Designing an antibody against the DjlA N-terminal domain-containing protein from Winogradskyella

This site mixes charge with grease. Lysines, a histidine and an aspartate share its helices and loops with leucine, isoleucine and methionine, so a binder must cover nonpolar patches without leaving polar groups unpartnered. Every structure and binding outcome here is computed, and none is measured.

The target sequence is: MTVALLQHISYLFYAIAKADNTLSMDEYRSLTEILKRHWTSLDEEQIEVITTQFNALQKANRSPESCFDAFIAYVHQHPEEFTKALRTLLLRSANKIAYAFAKMSKNELHYIAKLSLEFKKINT

The starting antibody Fv is: VH: EVQLVESGGGLVQPGRSLRLSCAASGFTFDYHIMHWVRQVPGKGLEWVSGINNNGLLTGYVKSVKGRFTISRDNAKNSLYLQMNSLRAEDTALYYCVKDADLVTMTDYDVSWGQGTLVTVSS VL: DIQMTQSPSTLSASVGDRVTITCRASQSINDDLAWYQQKPGKAPKFLIYKASNLHRGTPSRFSGSGDGTEFSLTISSLQPDDFATYYCLEDKYLALTFGQGTKVEIK

In silico complex, binder last:
């Protein structure tokens, strides 16, 4: 995966994590667990690209909406990079970040709903 | 006009299974969270299960987890509840419930069907 | 888990009375609270969303207030059609949490 793709994946994860305009320790812990357990094709340097960008977005206090829109713009510019396997992994990762058992907020679910609709447009 | 029509209720013995269905119309079904909510006659309302617009996220009340499965078929505008290992305490009127439009976030209306009765008795 | 506590459980009132029902959340839910009316043998009817907004068709004698953990539903002048059970509902999350209900009875 390219650095640009990894950085834009960070925009998506940040938007989900910050959807209620607060970042909880549970959401941050979910990010690191997802990367270690489920993104097994990434080496340590590639994981650091994601976490470094995520922390930069948090320090800048970027709005969730602006980061989500930046990710979707990247999807529109590079639809070929978003294979069926990557789209599936991204949706599952977004769900795990949002997941509190039966406690996912509707703001987090909103971004997941929009993501799913954008991925359906790729139709591959 | 939103319409939610439940079916599949009935009398069954403990340990048996039922499948509830809900036919939905009058709204963009695959934009909405959907739920099953139950009510024992003369008692309060209890949320049973919920499912997001694309079906990837589900939730269950503790007493039914592992026994009940919520699902949806967005092509058929239909919501389902598979109820296995039924118990006497599952006896209730089961409502199909339309919740928030997750895509637009502009529809906060929660709409209810008329319910389908499930009776679990020996 | 969020808990919703309504009070009173039962309220006796006369036509024309001002009635207030309270709902308390165990943690902040901002304004993500709805109110419902239910009559025997009928599905719940939507009254108020986002704590204070009247759903279309809700009579203007109904009003809601609150934010965070403390919410109320007020009926300014009780009418015969208003004798029912009222529920608050927390709707911030995928899981819904209902209050236990308040039965408004004729005195």

Numbering runs sequentially along each chain, without an antibody scheme. Residues marked heavy or light are the binder's, and all others are the target's. Each design is compared with the parent sequence, the best so far.

Introducing heavy leucine 57 to asparagine, heavy leucine 102 to lysine and light leucine 94 to aspartate greatly decreases predicted affinity. In the parent, heavy Leu57 lies against Asn95 and Met104, while the other two leucines touch Leu109. The variant has no reliable pose. Making these nonpolar contacts polar is a plausible cause, but no single mutation can be blamed.

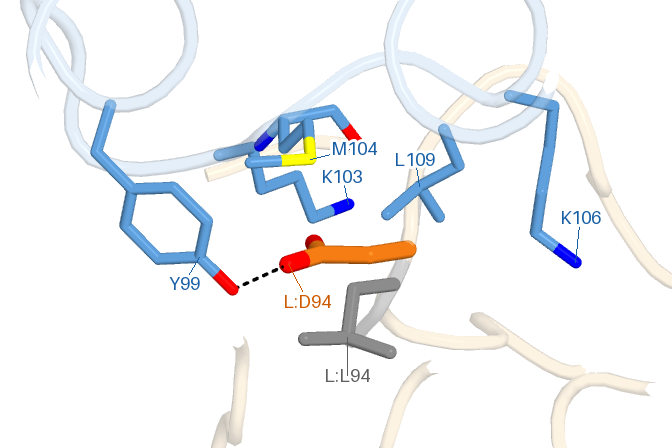
Light leucine 94 to aspartate is shown near Met104, Lys106 and Leu109, with the old side chain gray, the new one orange and target residues blue. The close-ups each come from a single predicted structure, whose polar contacts are dashed; the description keeps to bonds found in a majority of the models.

If heavy leucine 57 to lysine is made alone, the binder is predicted to bind worse. This CDR-H2 residue still touches Asn95 and Met104 and now reaches Leu109. Lysine's methylenes can pack, but its charge finds no partner, which probably costs more than the extra contact earns.

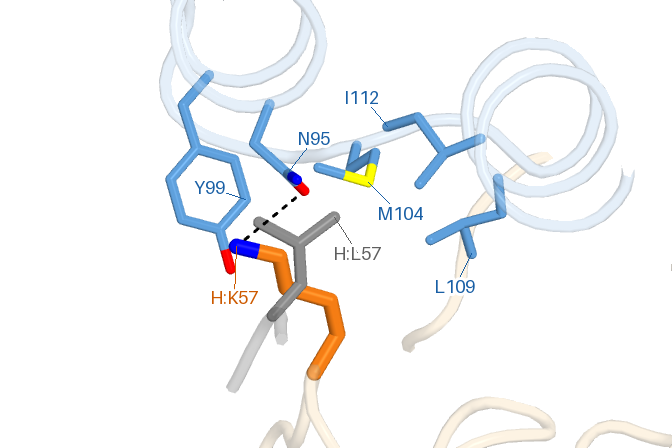
Heavy leucine 57 to lysine is shown with Asn95, Met104 and Leu109.

I'd call heavy alanine 100 to tryptophan a predicted winner. Both side chains contact Lys106 from CDR-H3, but an indole can probably cover more of the lysine's hydrocarbon stem, and may attract its charge too. Heavy Trp100 joins the parent sequence.

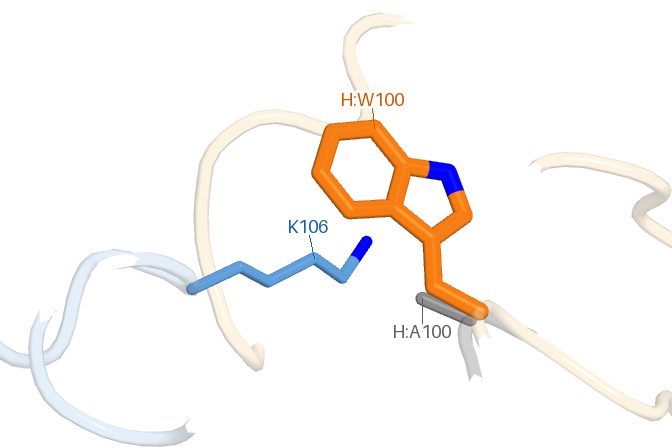
Heavy alanine 100 to tryptophan is shown beside Lys106.

If the binder is edited by light tyrosine 93 to asparagine, it is expected to bind less strongly. The CDR-L3 tyrosine rests on Lys103 and Ser105, whereas asparagine keeps only Ser105, suggesting that the ring's reach matters. Heavy Asn54 also loses a hydrogen bond to Ser116.

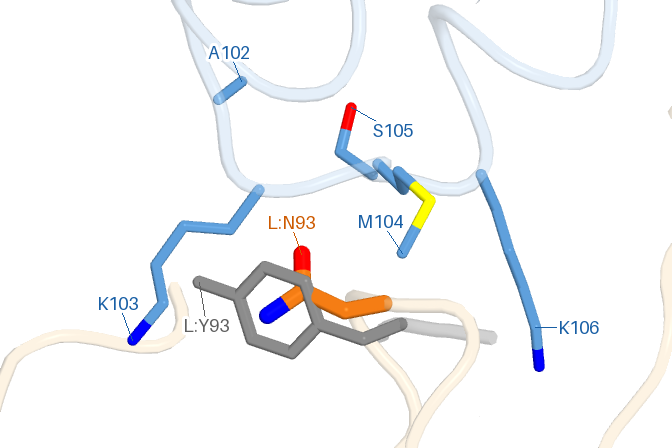
Light tyrosine 93 to asparagine is shown with Lys103 and Ser105.

A variant with heavy leucine 56 to isoleucine, heavy leucine 57 to tyrosine and light leucine 94 to asparagine is set against the parent, and its modelled binding is far inferior. The original residues touch Leu91, Met104 and Leu109, respectively, and light Leu94 forms a backbone hydrogen bond with Met104. No dependable pose emerges to show which change matters.

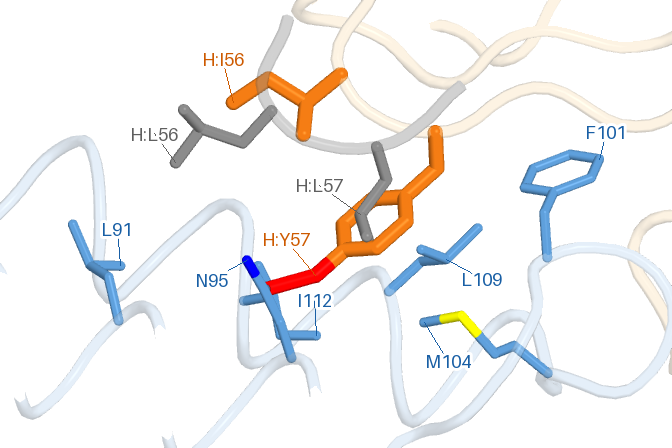
Heavy leucine 57 to tyrosine and leucine 56 to isoleucine are shown near Leu91, Asn95 and Met104.

Introducing heavy aspartate 30 to serine, tryptophan 100 to alanine and methionine 105 to glutamate sharply lowers predicted affinity. The glutamate adds a hydrogen bond to His110, which methionine only packs against. However, heavy Ala100 has no stable hold on Lys106, heavy Ser30 gives up faint contacts with Leu117 and Lys120, and CDR-H2 loses its contacts with Ala113 and Ser116. The new bond apparently cannot repay these losses.

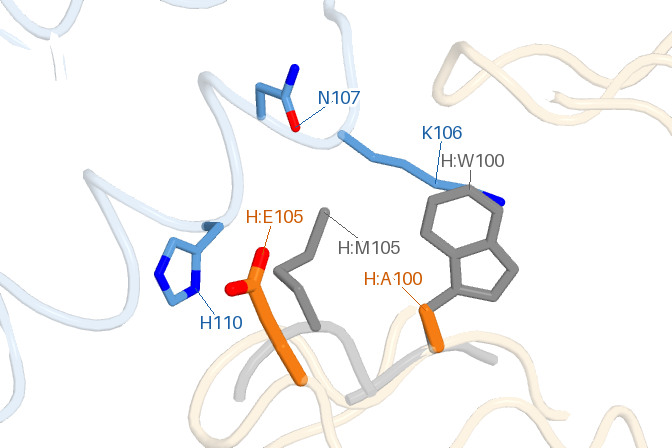
Heavy methionine 105 to glutamate and tryptophan 100 to alanine are shown with Lys106 and His110.

If heavy leucine 102 to asparagine and light aspartate 91 to tyrosine are made, the binder is predicted to bind about equally well. The asparagine trades packing on Lys106 and Ala113 for hydrogen bonds to the backbone of Lys106 and His110, perhaps an even exchange. Light residue 91 keeps its bond to Lys106, made through its own backbone. The parent sequence stays.

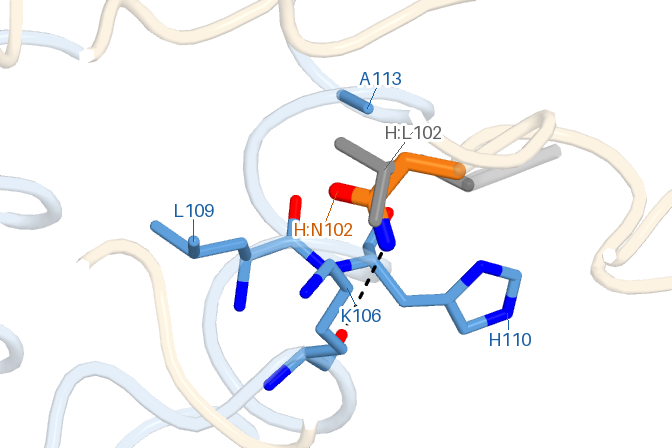
Heavy leucine 102 to asparagine is shown with Lys106, Leu109, His110 and Ala113.

I'd call heavy leucine 56 to isoleucine, heavy aspartate 99 to tyrosine and light tyrosine 93 to glycine a predicted loser by a wide margin. The heavy Asp99 salt bridge to Lys106 disappears, heavy residue 56 leaves Leu91, and glycine merely grazes the loop that light Tyr93 covers. Light Asp32 now pairs with Lys106, but light Lys50 brings a like charge close. Disruption around Lys106 probably contributes.

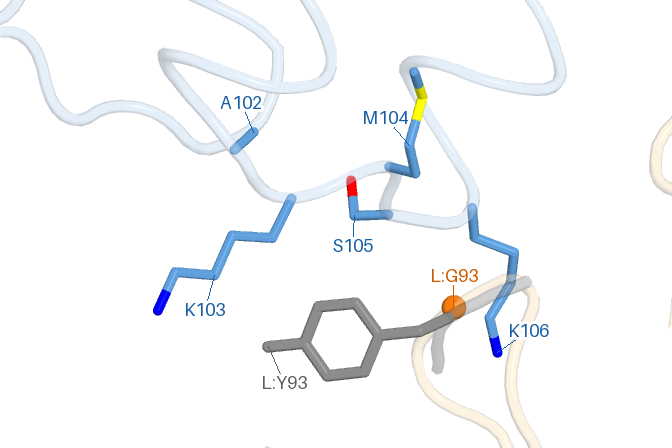
Light tyrosine 93 to glycine is shown beside the loop from Ala102 to Ser105 and neighboring Lys106.

If the binder is edited by light leucine 94 to valine alone, it is expected to bind far less strongly. Leucine packs against Leu109 and bonds through its backbone to Met104, while the valine variant cannot be placed with confidence. Both are nonpolar, so leucine's length or shape seems important.

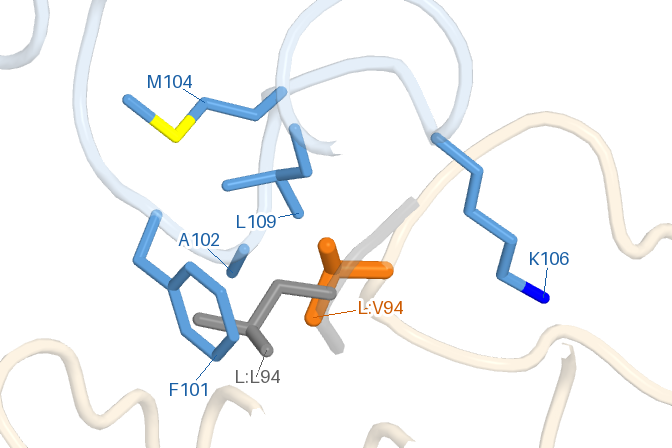
Light leucine 94 to valine is shown near Met104 and Leu109.

Set against the parent, a variant with heavy leucine 57 to isoleucine, heavy leucine 102 to tyrosine and light leucine 96 to phenylalanine shows inferior modelled binding. The isoleucine adds contacts with Leu109 and Ile112, but the tyrosine no longer packs on His110 or Ala113, and the phenylalanine loses a faint touch on Lys106. The heavy Asp99 salt bridge and light Leu94 backbone bond also go, so the larger rings may be displacing their neighbors.

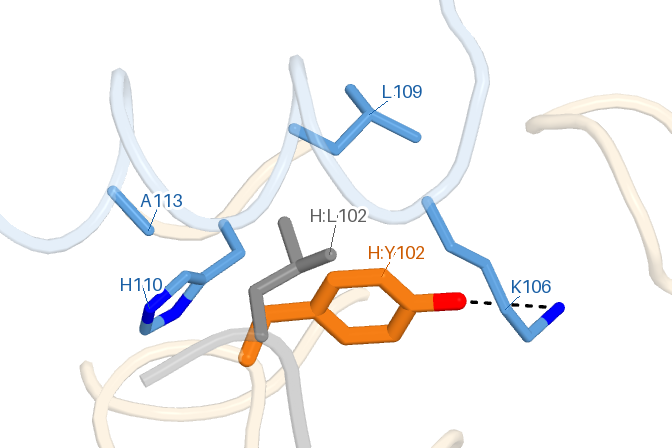
Heavy leucine 102 to tyrosine is shown with Lys106, Leu109, His110 and Ala113.

Introducing heavy asparagine 52 to leucine and leucine 57 to isoleucine increases predicted affinity. The asparagine only brushes Ile112, whereas leucine packs against both Ile112 and Leu109. The isoleucine keeps Asn95 and Met104 and adds Ile112. Fuller cover of this nonpolar patch seems to outweigh the loss of light Leu94's contacts and the bond from heavy Asn54 to Ser116. Both mutations enter the parent sequence.

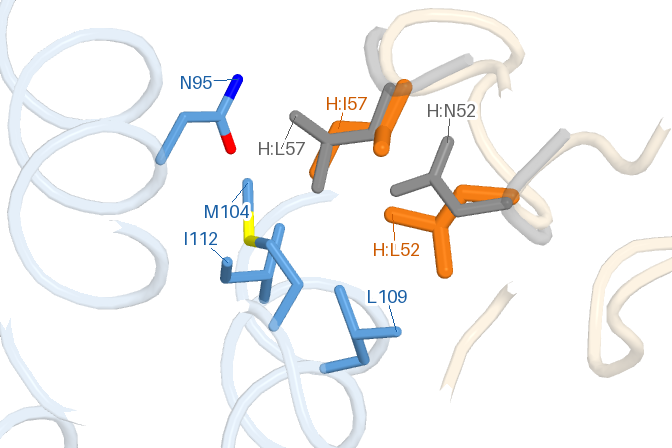
Heavy leucine 57 to isoleucine and asparagine 52 to leucine are shown with Met104, Leu109 and Ile112.

If heavy aspartate 99 to tyrosine, tryptophan 100 to glutamine and methionine 105 to serine are made, the binder is predicted to bind worse. Lys106 loses its salt bridge to heavy Asp99 and most of its contact with heavy residue 100, and the serine leaves His110. Light Asp32 and Asp91 form new salt bridges to Lys106, which suggests that charge pairing alone cannot make up for the lost packing.

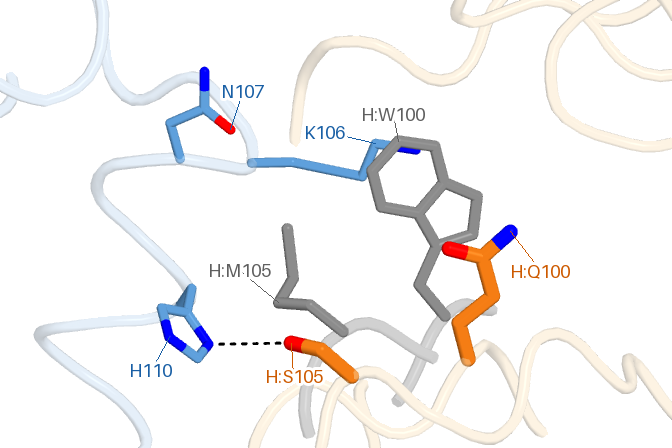
Heavy methionine 105 to serine and tryptophan 100 to glutamine are shown with Lys106 and His110.

I'd call heavy isoleucine 57 to valine, heavy tryptophan 100 to tyrosine and light leucine 96 to glycine a predicted winner. Valine keeps Met104 but releases Asn95 and Ile112, tyrosine maintains a ring against Lys106, and glycine gives up only a marginal contact. Heavy Asn54 regains Ser116 and heavy Leu102 packs on His110. Smaller side chains may let the loops settle, though none can take individual credit. All three carry forward.

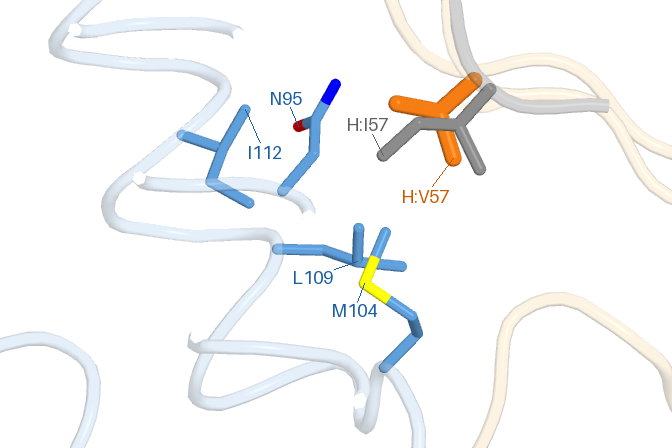
Heavy isoleucine 57 to valine is shown with Asn95, Met104 and Ile112.

If the binder is edited by heavy tyrosine 31 to aspartate, asparagine 53 to isoleucine and valine 103 to alanine, it is expected to bind much less strongly. Heavy residues 31 and 103 largely withdraw from Leu117. The isoleucine reaches it instead, but cannot make asparagine's hydrogen bond to the Ala113 backbone. Heavy Ile33 and Tyr100 also come away from Lys106, suggesting a shift across the interface.

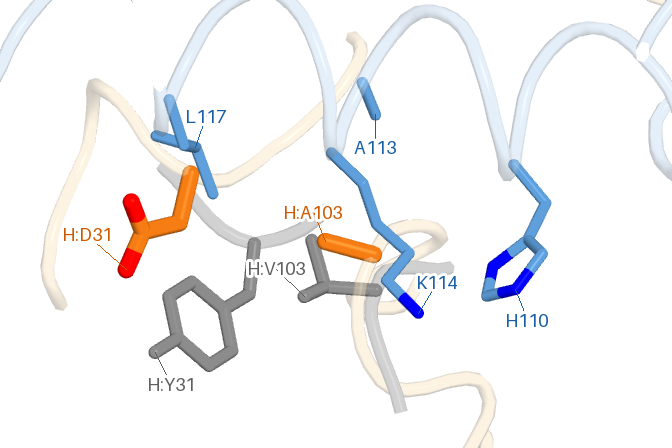
Heavy valine 103 to alanine and tyrosine 31 to aspartate are shown with His110, Ala113, Lys114 and Leu117.

The light lysine 92 to aspartate variant is set against the parent, and its modelled binding is far inferior. The lysine forms a salt bridge with Asp20, touches Ser105 and bonds backbone to backbone with Lys106. The variant yields no trustworthy pose, plausibly because attraction to Asp20 becomes repulsion.

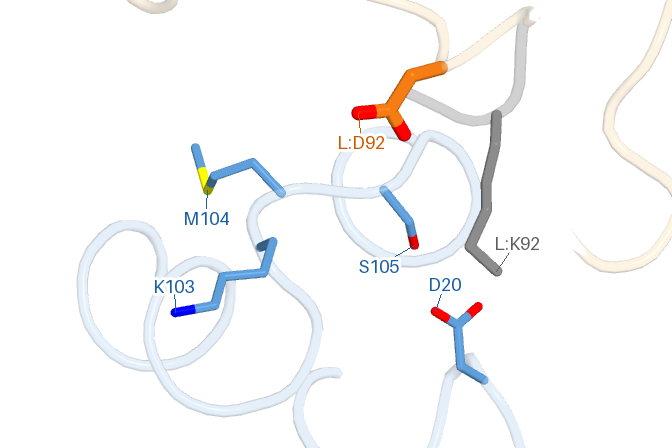
Light lysine 92 to aspartate, laid onto the earlier design's pose, is shown near Asp20 and Ser105.

The best design overall differs from the start by heavy asparagine 52 to leucine, heavy leucine 57 to valine, heavy alanine 100 to tyrosine and light leucine 96 to glycine. It is predicted to bind far better, with a confidently modelled interface.

Its sequence is: VH: EVQLVESGGGLVQPGRSLRLSCAASGFTFDYHIMHWVRQVPGKGLEWVSGILNNGLVTGYVKSVKGRFTISRDNAKNSLYLQMNSLRAEDTALYYCVKDYDLVTMTDYDVSWGQGTLVTVSS VL: DIQMTQSPSTLSASVGDRVTITCRASQSINDDLAWYQQKPGKAPKFLIYKASNLHRGTPSRFSGSGDGTEFSLTISSLQPDDFATYYCLEDKYLAGTFGQGTKVEIK

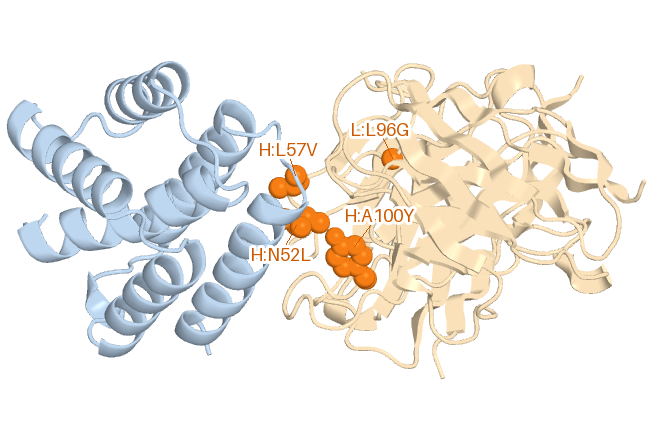
The whole final complex is shown with the target pale blue, the binder pale orange and side chains that differ from the start as orange spheres.

The predictions favor surrounding Lys106 with an aromatic ring at heavy 100, a carboxylate at heavy 99 and backbone bonds from light 91 and 92. They favor aliphatic side chains at heavy 52 and 57 over Met104, Leu109 and Ile112, lysine at light 92 opposite Asp20, and tyrosine at light 93 over Lys103 and Ser105. Light 94 is best left as leucine, although it shows no firm contact in the final model.

On weaker evidence from combined mutations, they favor keeping heavy Leu102 and Met105 against His110, heavy Tyr31 and Val103 over Leu117, and heavy Asn53 and Asn54 bonded to the Ala113 backbone and Ser116. They disfavor an unpaired charge at heavy 57, an acid facing Asp20, shorter side chains at light 93 or 94, and stripping the packing from Lys106.